Side-chain replacements in a minibinder against a PilZ domain-containing protein

The target was a PilZ domain-containing protein from Eubacteriales.

Target sequence: MQQFDDSDMQELKDIVRVGIVSSVNAGGMTARVKIQDQGIVTGDLKIVQNPPRAEIKIKSGSCPADCEVEIKPWIPTVGQWVLCLFKPDGEGDGFILGGI

Starting binder sequence: SDLDRRILRTLKRERKKLEEFRESKREVVEQLKRIDEEEEGPSEGERRNIRRLIRAHEDMIREIEAIIRLVKRIERLYDKMLSQ

Structure prediction before any mutation:
Amino acid sequence: MQQFDDSDMQELKDIVRVGIVSSVNAGGMTARVKIQDQGIVTGDLKIVQNPPRAEIKIKSGSCPADCEVEIKPWIPTVGQWVLCLFKPDGEGDGFILGGI
Amino acid sequence: SDLDRRILRTLKRERKKLEEFRESKREVVEQLKRIDEEEEGPSEGERRNIRRLIRAHEDMIREIEAIIRLVKRIERLYDKMLSQ
Repeated sequence: MQQFDDSDMQELKDIVRVGIVSSVNAGGMTARVKIQDQGIVTGDLKIVQNPPRAEIKIKSGSCPADCEVEIKPWIPTVGQWVLCLFKPDGEGDGFILGGI
Repeated sequence: SDLDRRILRTLKRERKKLEEFRESKREVVEQLKRIDEEEEGPSEGERRNIRRLIRAHEDMIREIEAIIRLVKRIERLYDKMLSQ
């Protein structure tokens, strides 16, 4: 059974959407997204952090004495295209998986 | 389409990150469990804190696993669509 049918397409349309970040709440780690083709702005979508980004800060010369590790959450920017996944619960609950 | 292939690549990339994070959390849980099992190690107060940390990490693992399941399900749908 490998045929892609109308049921499969409807499932994708219900769950997977692409859009542009319209606003960001960095304190709550959420963002709102303007969905492609509909112009609808979502409610607050959770921003998935997995794994946290680590940045190495080099002050001068080579590591290790001058290196620092800084853990930064990923936060999308307004105007960025993102991939969103929605729960099939009708409430518009969902999350931003990553940039696309 | 090109967008569909891009979505699939993004799904696979993010799933692999989630799987790595889950394994990191599992390693922490195992380390905390070993400390909790030592008879002469932590005090009772420390053991209560260790058990709280274990529960918190196990909760995070469950959340990560739910996201991985959803992403894998969607990857299968995209694989079907693109393989026709």

All structures and binding effects described here were computed, not measured.

Trial 1. The binder's I74, on helix 2, rested against target I15 and V16. When I74→L was introduced, predicted binding improved greatly. Leucine kept both contacts and also reached target L85, so its shape probably suited this hydrophobic patch better. The variant became the incumbent, the design to build on and compare against.

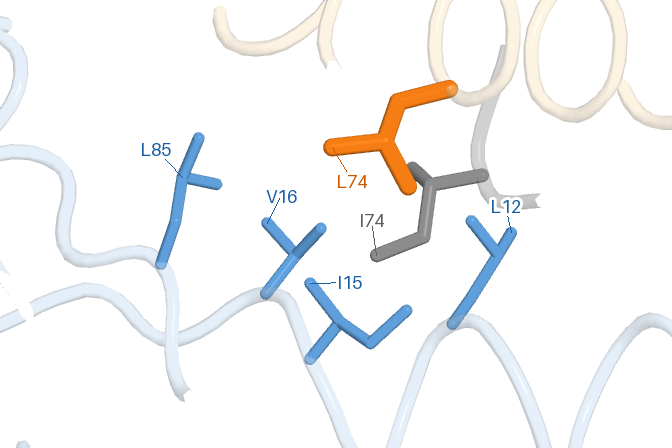
I74→L, with the old side chain gray, the new one orange, and target L12, I15, V16 and L85 blue. The close-ups each come from a single predicted structure, whose polar contacts are dashed; the text goes by what most predictions agree on, which may be fewer bonds.

Trial 2. Helix 1 received E14→T, F21→E and I35→F. E14 had touched target L97 and G98 and hydrogen-bonded through its backbone to N50, while F21 lay on target N50 and P52, and I35 on target P64. The predicted effect was much weaker binding. No reliable complex emerged; trading an aromatic ring for a charge at 21 was one plausible cause.

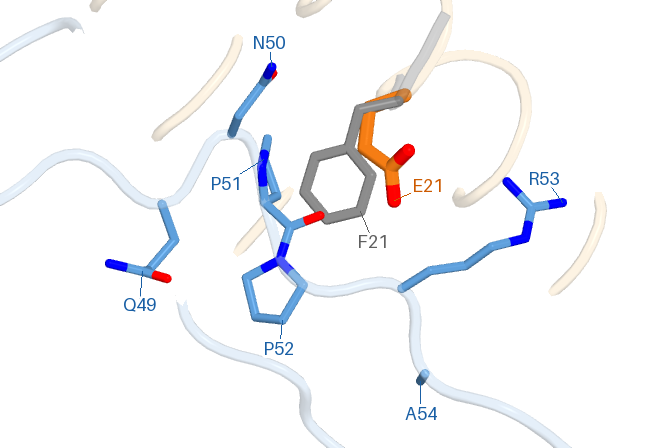
F21→E beside target residues Q49 through A54.

Trial 3. E14→I, L74→D and Y78→L altered the binder's contacts with target N50, L97 and G98, with I15, V16 and L85, and with L12, respectively. As a result, much predicted affinity was lost. The binder could not be placed with confidence. Burying aspartate in a hydrophobic patch looked costly, though that replacement was not tested alone.

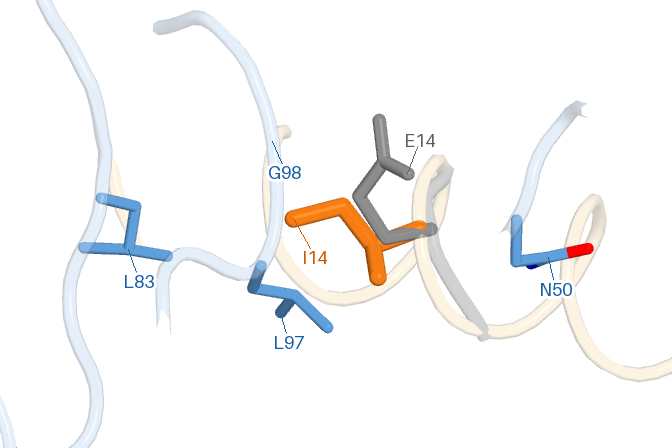
E14→I, overlaid on the earlier pose, with target N50, L83, L97 and G98.

Trial 4. Adjacent replacements were made on helix 1: R13→E and E14→M. R13 had hydrogen-bonded to the backbone of target G99, next to E14's contacts with target N50, L97 and G98. The computed outcome was a steep decline in binding. No dependable arrangement was found, perhaps in part because glutamate could not donate arginine's hydrogen bond.

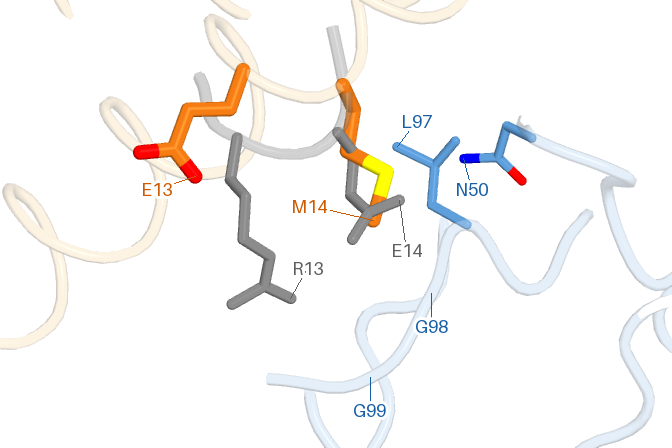
R13→E and E14→M near target N50, L97, G98 and G99.

Trial 5. Binder S24 grazed target R53 and A54, V71 sat on target L97, and M81 on target F4. When S24→D, V71→L and M81→W entered the incumbent, predicted binding was greatly weakened. The binder shifted: D24 had no stable partner, L71 only brushed L97, and W81 lay against target M9. Contacts with target V16, G98 and I56 were lost elsewhere, suggesting that the bulkier side chains had pushed the helices out of place.

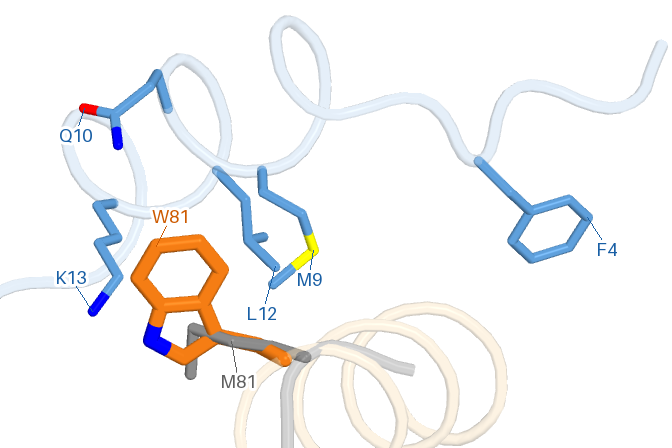
M81→W with target F4, M9, Q10, L12 and K13.

Trial 6. T10→Q lengthened a helix 1 side chain that leaned on target L83. The expected effect was far weaker binding. No trustworthy complex was obtained, but a reasonable inference was that glutamine needed more room than the site offered.

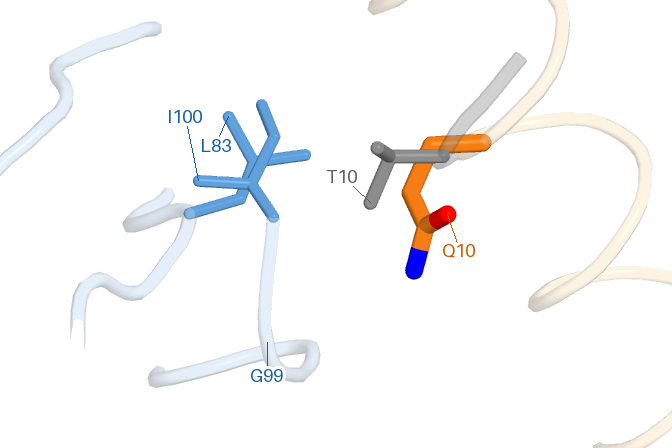
T10→Q beside target L83, G99 and I100.

Trial 7. On helix 2, L70→K replaced a leucine lying against target L85 and F95, and Y78→Q a tyrosine against target L12. Modelled affinity fell sharply as a result. The binder's placement became uncertain. Both replacements set polar groups against hydrophobic surface, and either could have been responsible.

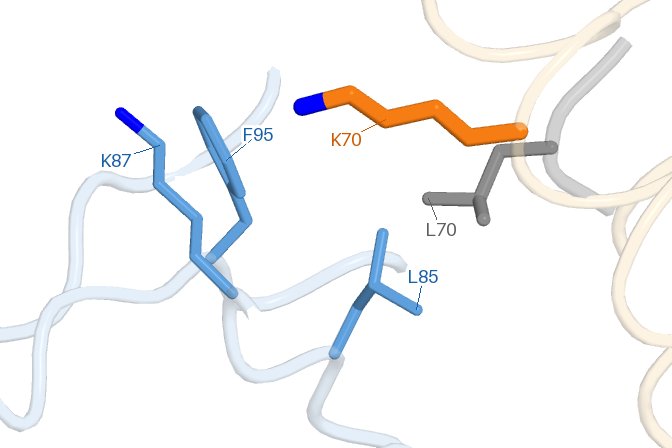
L70→K with target L85, K87 and F95.

Trial 8. A single change was made to the binder, T10→L, again at the contact with target L83. The predicted outcome was a large decline in binding, with no convincing docking geometry. Since polar glutamine and nonpolar leucine fared alike, threonine's compact, branched shape probably mattered here.

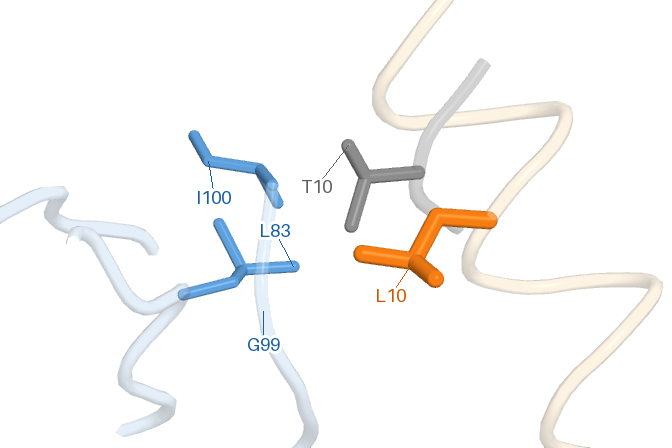
T10→L beside target L83, G99 and I100.

Trial 9. Binder K17 touched target N50 and P51, L77 lay among target D8, E11 and L12, and S83 met target M1. When K17→T, L77→Y and S83→V were introduced, computed binding was severely weakened. The new contacts could not be assigned. Crowding by tyrosine or the shorter reach of threonine might have contributed.

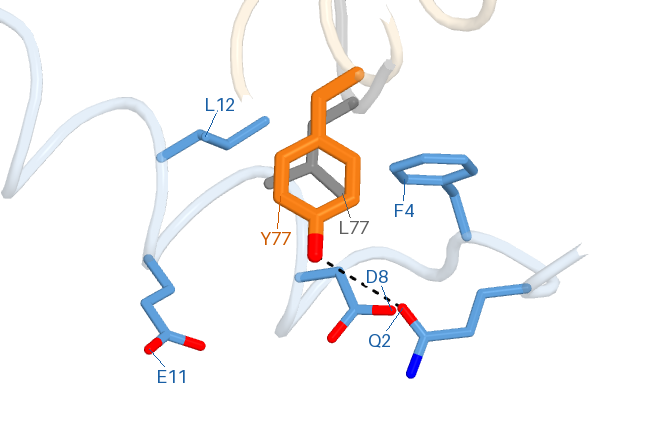
L77→Y among target Q2, F4, D8, E11 and L12.

Trial 10. Each helix received a replacement: I35→E, where isoleucine had touched target P64, and M60→R, where methionine had no lasting partner. The outcome for predicted binding was an improvement, and both passed into the incumbent. E35 made no stable contact and binder K80 stopped packing against target Q2, but R60 hydrogen-bonded to the backbone of target Q49. That bond may have outweighed the lost packing.

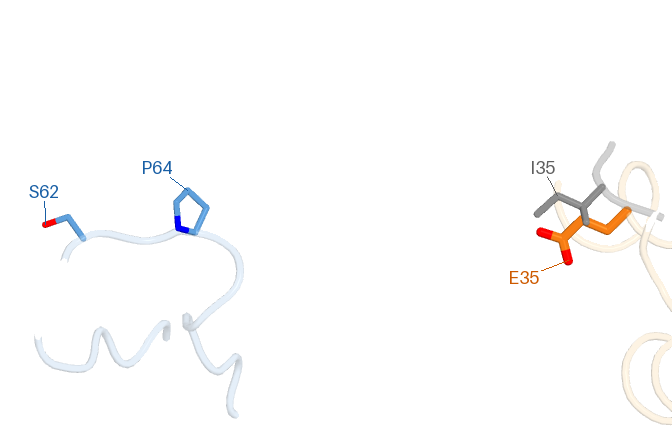
I35→E near target S62 and P64.

Trial 11. A56→N changed a helix 2 residue that had no consistent contact with the target. Predicted affinity was essentially neither gained nor lost, and the incumbent stood. Asparagine found no partner either, which probably explained the indifference.

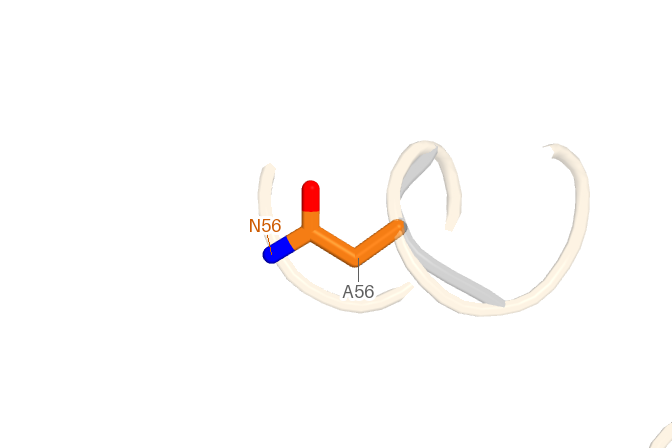
A56→N, with the old binder overlaid on the new pose and no target residue near enough to draw.

Trial 12. The binder received K25→L and E35→I on helix 1 and E39→Y in the following loop, all at positions without steady partners. The modelled outcome was improved binding, and this variant became the incumbent. L25 brushed target A54 and I71, the restored I35 met target P64 and A65, and Y39 covered target C63, P64 and A65. Elsewhere, binder R6 gained a hydrogen bond to the backbone of target I100, and binder F21 and V28 reached target Q49 and A54, respectively. Nonpolar packing around P64 plausibly helped, although no replacement was isolated.

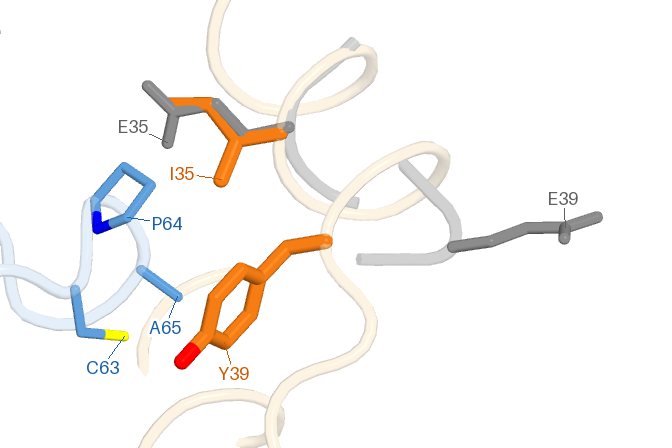
E39→Y and E35→I at target C63, P64 and A65, with the old binder overlaid on the new pose.

Trial 13. Binder E14 engaged target N50, L97 and G98; L74, target I15, V16 and L85; and L77, target D8, E11 and L12. When E14→G, L74→M and L77→G were introduced, predicted binding was essentially unchanged, and they were not kept. The glycines made only glancing contacts, while M74 exchanged L85 for L12. New packing by binder L11, L18 and R60, on target L85, V48 and I71 respectively, may have compensated.

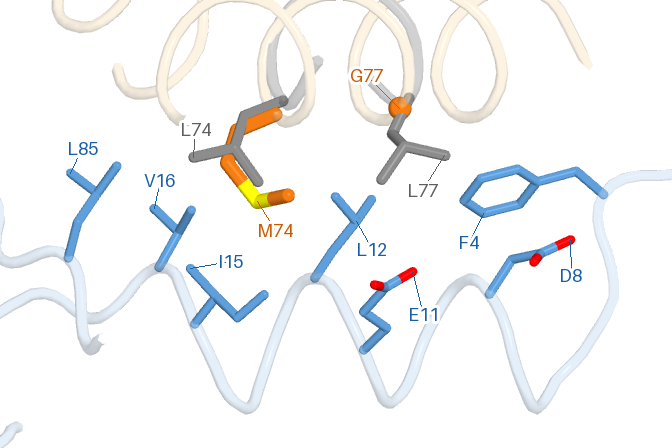
L74→M and L77→G with target F4, D8, E11, L12, I15, V16 and L85.

Trial 14. E14→K reversed the charge of the residue hydrogen-bonded to target N50, and H57→L changed a helix 2 contact with target V69. The computed effect was weaker binding. K14 still touched target L97 and G98, and L57 kept V69, but the hydrogen bond disappeared. Binder K17 and F21 also left N50, with F21 trading target Q49 for P52. A looser hold on that loop was a possible cause.

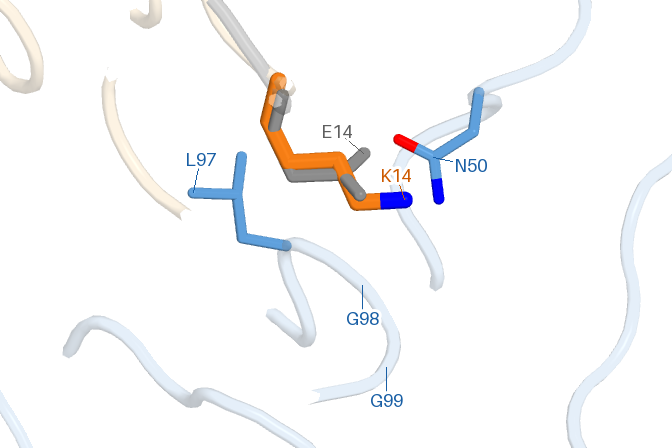
E14→K near target N50, L97, G98 and G99.

Trial 15. V28→E put a charge on helix 1 where valine had nestled among target A54, I56 and V69. As a result, predicted affinity was lost. Glutamate only skimmed target I56 and I58, and binder F21, Q31 and I35 lost their respective contacts with target Q49, I56 and P64. The nonpolar site apparently accommodated a carboxylate poorly, unsettling neighbouring turns.

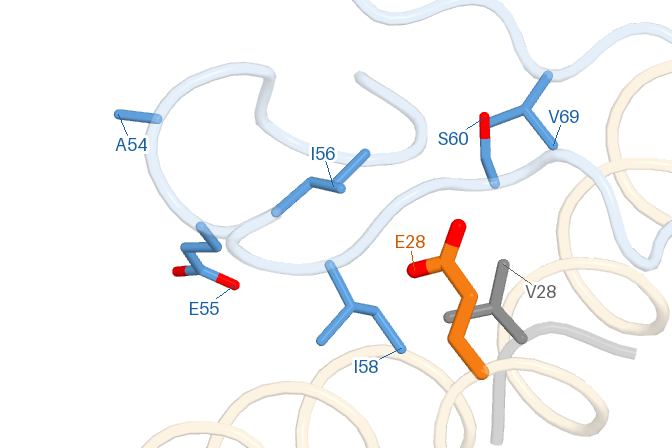
V28→E among target A54, E55, I56, I58, S60 and V69.

Trial 16. The replacements were S24→M, R60→I and Y78→V. Binder S24 had touched target R53 and hydrogen-bonded to the backbone of A54, R60 by now only grazed target I71, and Y78 lay on target L12 and V16. The computed outcome was a large decline in binding. No well-defined complex remained to show why, though methionine lacked serine's hydroxyl and valine lacked tyrosine's reach.

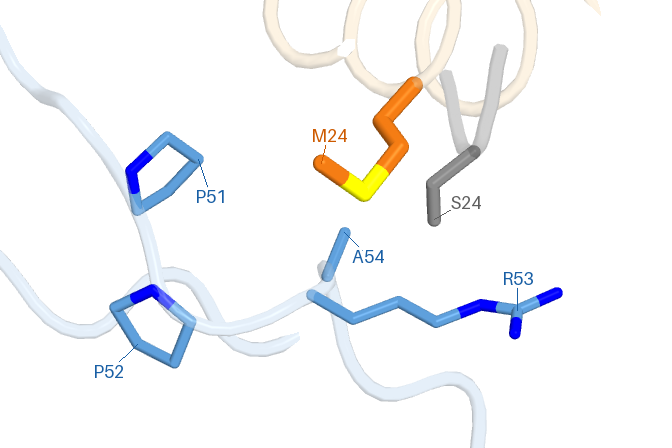
S24→M beside target P51, P52, R53 and A54.

Trial 17. Binder R6 touched target I100 and bonded to its backbone, L11 met target L83, and L74 met target I15, V16 and L85. When R6→P, L11→E and L74→I were introduced, expected binding stayed about the same, and the incumbent was retained. P6 touched I100 without the bond, binder E11 skimmed target V16, L83 and L97, and I74 exchanged L85 for target L12. Binder L70 gained target I15, while binder T10 lost I100. These contacts did not explain why undoing trial 1 was tolerated here.

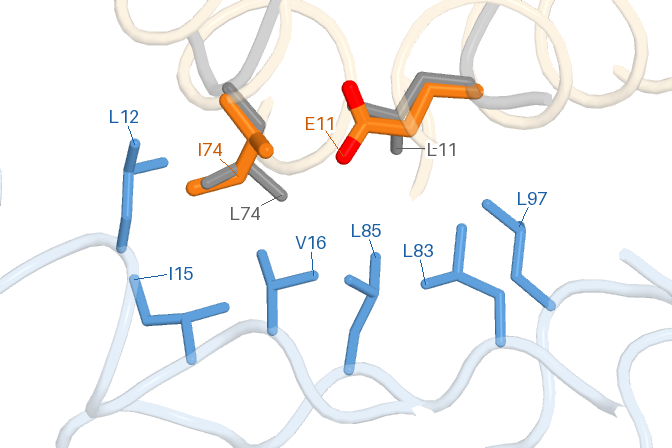
L74→I and L11→E with target L12, I15, V16, L83, L85 and L97.

Trial 18. E14→H was paired with E46→Q on helix 2. E14 had hydrogen-bonded to target N50, and E46 lay against target A65 and the like-charged D66. The predicted effect was neither stronger nor weaker binding, so the incumbent stayed. H14 kept the packing on target L97 and G98 but bonded to the backbone of G99, and Q46 hydrogen-bonded to D66. Any relief of repulsion may have been offset as binder I7 and L53 lost target V16 and E68, respectively.

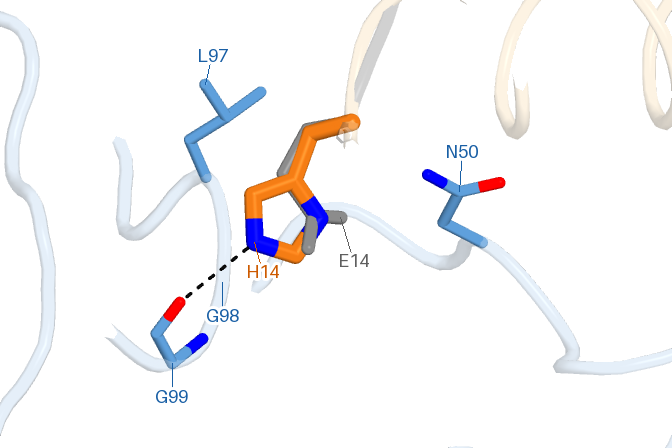
E14→H near target N50, L97, G98 and G99.

The best design overall came from trial 12 and was predicted to bind far better than the start. It carried K25→L, E39→Y, M60→R and I74→L, with position 35 back at isoleucine.

Final binder sequence: SDLDRRILRTLKRERKKLEEFRESLREVVEQLKRIDEEYEGPSEGERRNIRRLIRAHEDRIREIEAIIRLVKRLERLYDKMLSQ

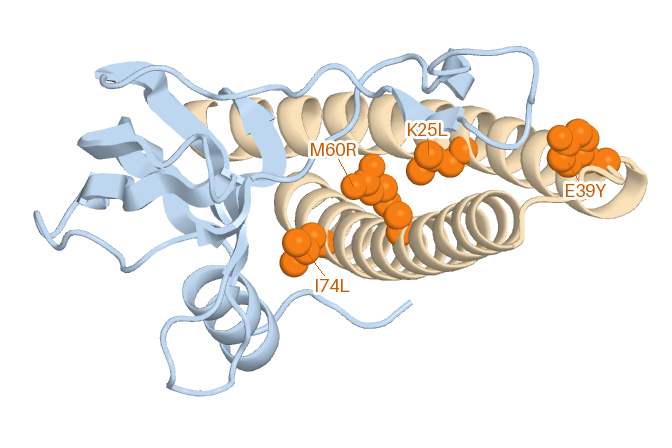
The final complex, with the target pale blue, the binder pale orange and side chains that differ from the start as orange spheres.

The predictions favoured closely fitted nonpolar side chains along both binder helices. On helix 2, that meant L70, L74 and Y78 facing target L12, I15, V16, L85 and F95, although methionine and isoleucine were tolerated at 74 in later combinations. On helix 1 and the loop, it meant F21 against target Q49 to P51, V28 among target A54, I56 and V69, and I35 and Y39 around target P64. Compact T10 was preferred beside target L83, and binder R13 and S24 supplied hydrogen bonds to the target backbone. Salt bridges from binder E63, R73 and K80 to target K46, E11 and D8, respectively, were modelled but never varied.

The clearest things to avoid were a longer side chain at binder position 10 and a negative charge at 28, each tested alone. Introducing charge at 21, 70 or 74, or reversing it at 13, was disfavoured only in combinations, so those warnings were less certain.